Designing a nanobody against phosphopantetheine adenylyltransferase

How can one binder satisfy a surface where greasy helical side chains lie beside charged groups and exposed loop backbone? It must cover the nonpolar parts while replacing the hydrogen bonds that buried polar groups lose to water. A nanobody faces this problem on phosphopantetheine adenylyltransferase from Gammaproteobacteria, an enzyme of coenzyme A synthesis. All structures and outcomes here are computed predictions, not measurements.

Target: MSEAKHVRAAYTGTFDPITNGHADVIRRAAGMFSELIVAVASNSSKKSIFDHAERVELAQLALADVDNVTVMSAQGLIVDFARKHGVAVLVRGVRGVGDYEYEKQMAVMNRHLAPEIETVLLAPSPEYAHISSTLVREIAFLDGRITGLVPEVVAKRLHEKTSG

Starting nanobody: QVQLQESGGGLVQAGGSLRLSCAASGSIFNIEMMGWYRQAPGKQRELVAAILANGETHYANSVKGRFTISRDNAANTVYLQMNSLKPEDTAVYYCNVLTPFSETYEPAYWGQGTQVTVSS

Here is the predicted structure of the unmutated complex.
């Protein structure tokens, strides 16, 4: 293959928490682009397991082995973040029709706001397609057995948080 | 739009058993989880049993060993077998589903539920 284009991409989300579904899509995106910024939105929910600083730290730890990934805090409109950081492509994961309709509408809005920035939608591997942050939070509060749903650092941190 | 119909509740003596059913109809795609929730008077609704897309099951400590969740994917039906029932299990039981569409949107649909009453 000839050299791939040198393109900086961003994958955005709340990561509350980062899941094996997120990690799968992020690792695959990291293989497609020169650089990938993982942008952790500052939004919070009363149902959050981890605060914003913790969510950034956990994503950093979970992705530490991926050389071309940088994890950052992000505020405001993602298209403004993308312009500030020289990002040409926004990457999102989709697991089904409902995700696609939502992500398509967001992509249309983002293109309206910043026509030079393109959105790419990636499907996760089949074994991770059912995993979402919402699912993880439900199971965490139910019995805490989230091994296999999240990166090991997240499962370990949850255990420390509930034990201590 | 998804419609959920719970059934199988009733009045039962402590130590007895009941089997709840939840039939799901409508446009159901990529279900991440099917779960049974309960709400006792004056309490918040709580998840007590869940079955994931890959078949893995999870239970609240208060019901572990006594309740068994299962599903029939062909019929889009989830079941809750409740054994060794205690007065503390008295509640309205609801089922619900988690789909990818609901990740950024709180699950909004709840049926009428089915009343379970356990007498001492």

Numbering runs sequentially along each chain, not by an antibody scheme. Residues are the nanobody's unless marked as the target's.

What do S102→G, E103→D and T104→D in CDR3 do to the starting design? Computed binding goes up, making this the best design so far. G102 gains a backbone hydrogen bond to target D99, as does neighboring F101. Where E103 only grazed the surface, the shorter D103 forms a salt bridge with target R92, while position 104 stays loosely engaged. The new polar pairings probably help, though no substitution can be credited alone.

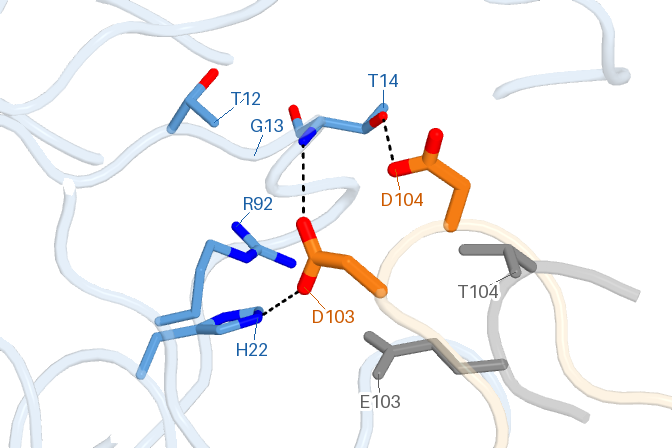
E103→D and T104→D near target T14, H22 and R92, with old side chains gray, new ones orange and target residues blue. Dashes in these pictures mark polar contacts in a single prediction; the description keeps to bonds found in a majority of the models.

What follows from A50→W in CDR2 with D103→N and D104→S? The mutant ranks far worse, with no reliable placement. Asparagine lacks the charge that paired with target R92, and tryptophan may crowd target I139 and L142, which alanine just reaches.

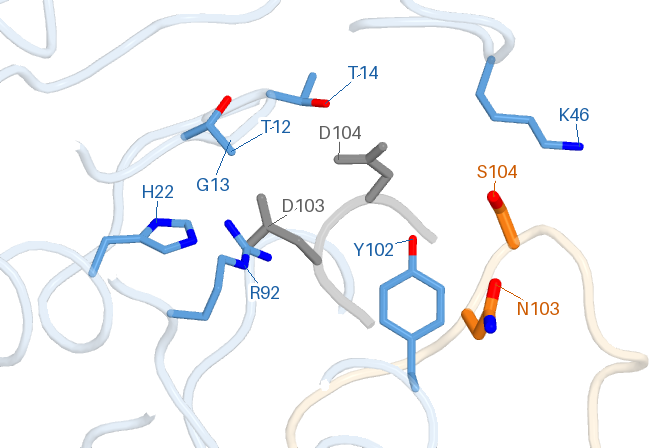
D103→N and D104→S near target T14, H22 and R92.

How does Y59→F in CDR2 fare with D103→I? It comes out far behind in the prediction, its position uncertain. Y59 only skims target L142 and D143, so losing the charge that faces target R92 is the likelier cause.

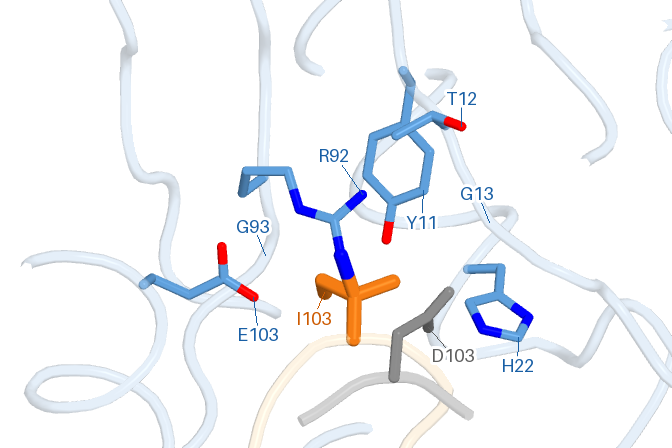
D103→I near target Y11, R92 and G93.

What happens with P100→I, G102→A and D104→Y? Computed binding goes down sharply. The nanobody shifts: A102 bonds to target T134 instead of target D99, and F101 loses its bond to that aspartate too. Y104 gains packing against target Y102 and a hydrogen bond to target E103, apparently without compensating.

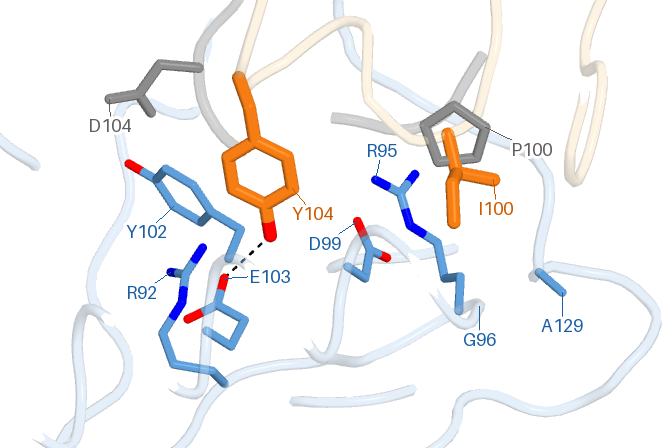
P100→I and D104→Y near target R95, D99, Y102 and E103.

What is the effect of N54→T in CDR2 and L98→W in CDR3? They are predicted to weaken binding greatly. T54 settles against target H130, but W98 keeps only target T134, where leucine also covered target L135. The salt bridge from E32 to target R95 and some CDR2 packing vanish, suggesting that the bulky ring displaces its neighbors.

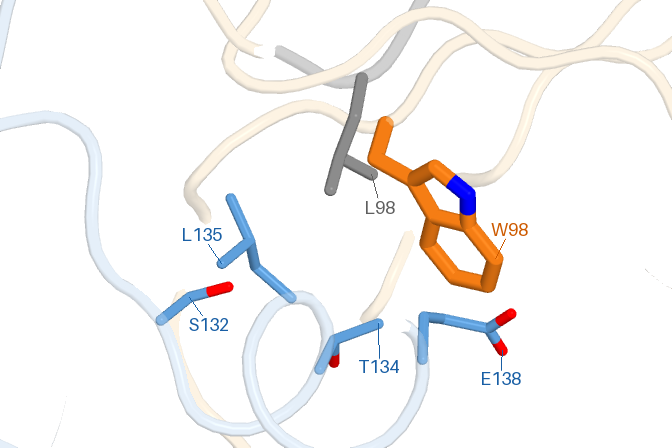
L98→W near target T134, L135 and E138.

What does M33→W in CDR1 do alone? It is computed to be strongly unfavorable. Tryptophan rests on target L135, which methionine only brushes, but E32 loses its links to target R95 and S132 while gaining one to target H130. F101 also releases target D99. The extra packing seems to cost polar contacts.

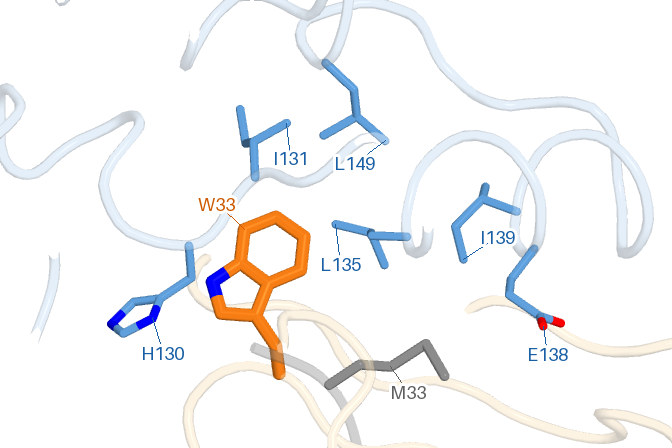
M33→W near target H130, L135 and I139.

How do F29→L and N30→D in CDR1 combine with G102→D? The mutant ranks far worse. F29's packing against target V97, N30's hydrogen bond to the backbone of target R95 and G102's bond to target D99 all fade to glancing contacts. D102 may also be repelled by that aspartate.

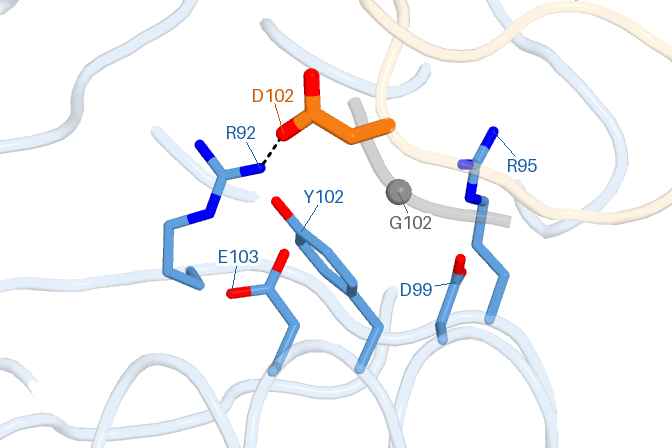
G102→D near target R95 and D99.

What about A50→E by itself? Computed binding drops steeply, and no dependable pose emerges. Alanine sits at the edge of target I139 and L142, where a longer, charged side chain probably finds neither room nor a partner.

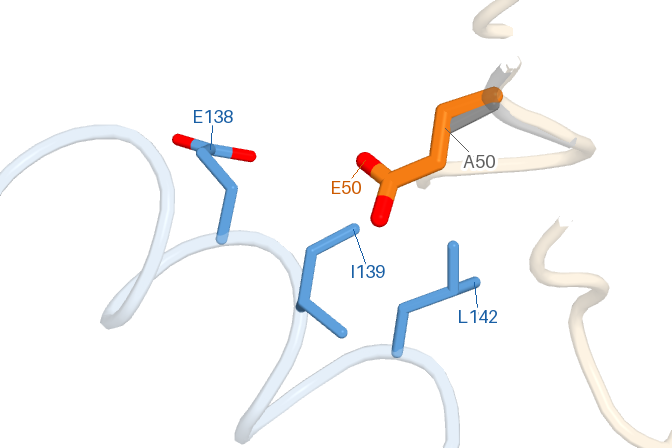
A50→E near target E138, I139 and L142.

Where do N54→R, F101→W and Y105→E leave the design? It comes out behind in the prediction. R54 drifts from target H130, W101 keeps the backbone bond but lies against target G98 instead of target Y102, and E105 only grazes target K46. E56 even gains a salt bridge to target R145, so the contacts do not clearly explain the loss.

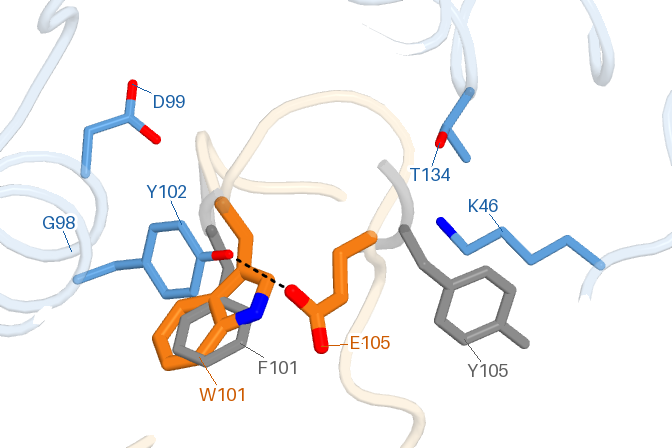
F101→W and Y105→E near target K46, G98 and Y102.

What comes of A50→L, Y59→H and E106→Q? The set is computed to be highly unfavorable. In CDR3, glutamine gives up E106's salt bridge to target R95 and its packing against target T134, while E32 loses target R95, H130 and S132. L50 and H59 offer little contact in return.

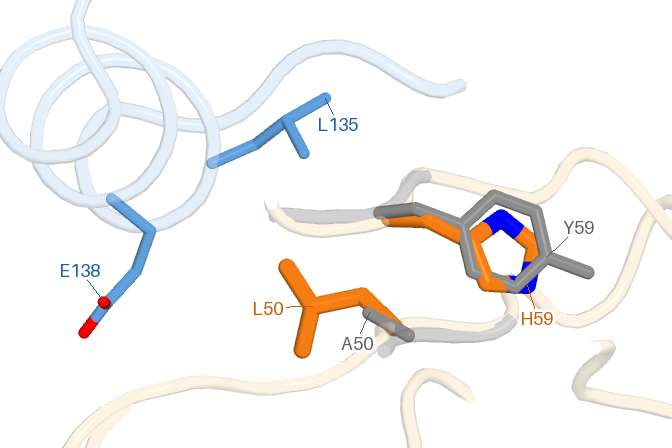
A50→L and Y59→H, with target L135 and E138.

How does CDR2 respond to A53→P and N54→V? The mutant ranks far worse and cannot be placed with confidence. Both original residues lie by target H130, with A53 packed against it. Proline and branched valine may prevent the turn this loop needs.

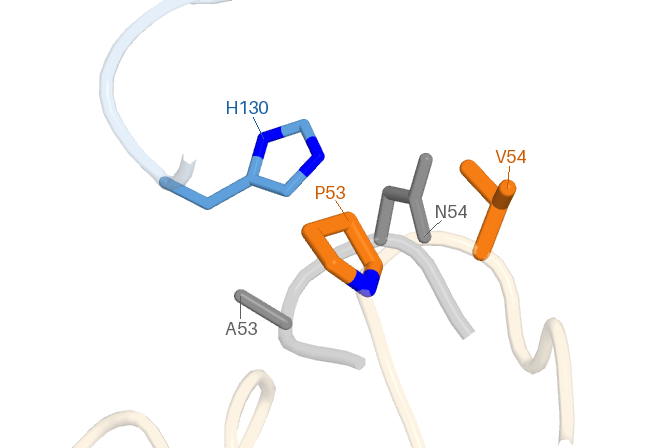
A53→P and N54→V near target H130.

What results from L52→G, N54→A and G102→Y? Binding is predicted to weaken greatly, with no trustworthy pose. Glycine removes the side chain that covered target L135 and I139, and tyrosine may not fit where G102 approached target D99.

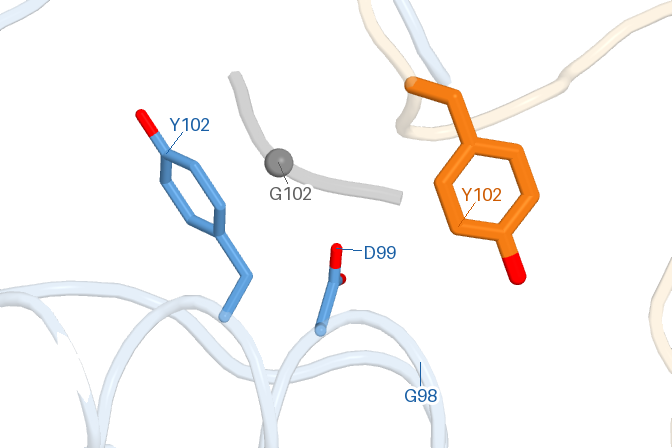
G102→Y near target G98, D99 and Y102.

What does A108→H in CDR3 do alone? It is predicted to strengthen binding and joins the best design so far. Alanine made no lasting contact, whereas histidine reaches target E138, packing against it and forming a hydrogen bond. Its ring offers a donor suited to that carboxylate. D103 also gains hydrogen bonds to target Y11 and the backbone of target G93.

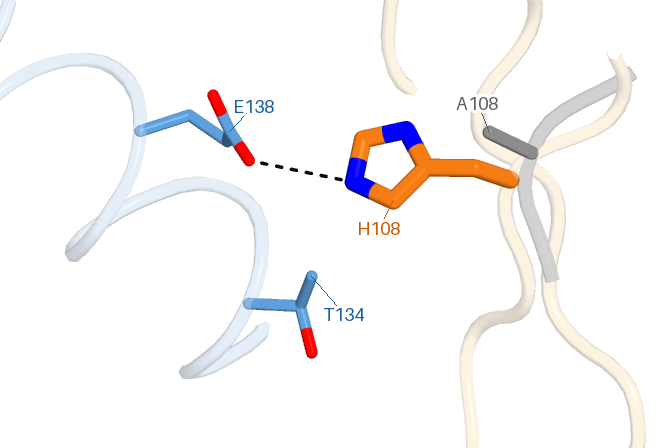
A108→H near target T134 and E138.

How do F101→I and P107→V fare? They come out ahead in the prediction and are kept. Their own contacts do not explain it: I101 loses the backbone bond to target D99, and position 107 makes no lasting contact either way. The loop may instead settle differently, since D104 trades a bond to target T14 for one to the backbone of target F15, and Y105 gains a backbone bond to target R95.

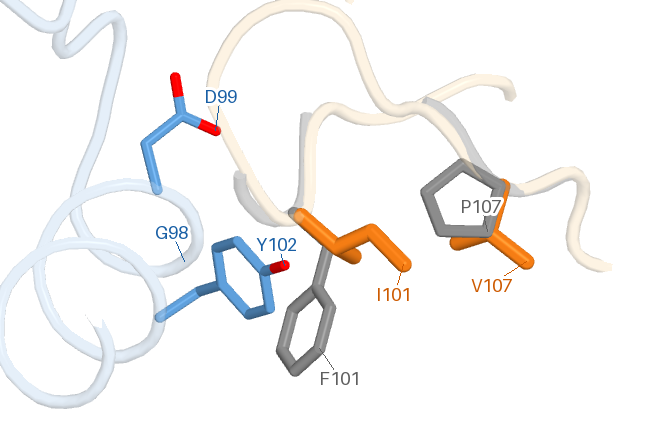
F101→I and P107→V, with target G98, D99 and Y102.

What happens with A50→D and G102→N? Computed binding goes down sharply, leaving no reliable pose. Aspartate brings charge beside nonpolar target I139 and L142, and asparagine may disturb G102's backbone bond, now made to target R95.

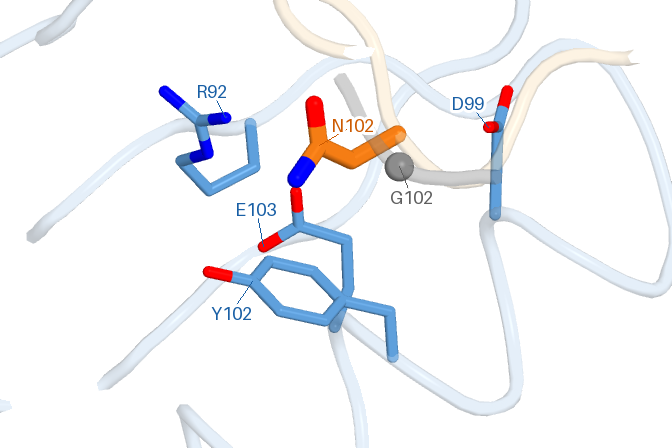
G102→N near target R92, D99 and Y102.

The overall best design carries S102→G, E103→D, T104→D, A108→H, F101→I and P107→V. It ranks far better than the start, and its interface is predicted with confidence.

Final nanobody: QVQLQESGGGLVQAGGSLRLSCAASGSIFNIEMMGWYRQAPGKQRELVAAILANGETHYANSVKGRFTISRDNAANTVYLQMNSLKPEDTAVYYCNVLTPIGDDYEVHYWGQGTQVTVSS

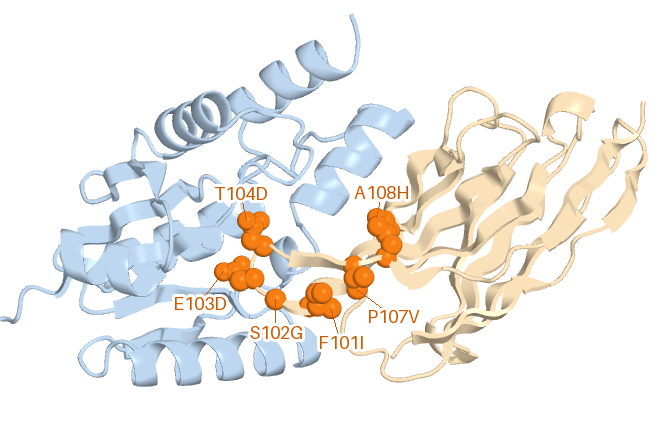
The final complex, with the target pale blue, the nanobody pale orange and changed side chains as orange spheres.

The predictions favor a CDR3 with small and acidic residues at its center: G102 bonding through its backbone to target R95, D103 against target Y11, R92 and G93, and D104 bonding to target T14, F15 and H22. They favor glutamates at 32 and 106 to pair with target R95, and histidine at 108 for target E138. Nonpolar M33, L47, L52 and L98 cover the helix bearing target L135, I139 and L142. Around these, F29 lies on target V97, N30 bonds to the backbone of target R95, and E56, T57 and H58 engage target R145.

The predictions disfavor tryptophan at 33 and larger or charged replacements for A50. They also appear to disfavor adding a side chain at 102, removing the charge at 103 or 106, enlarging L98 or remodeling positions 52 to 54, although those substitutions appear only in combinations.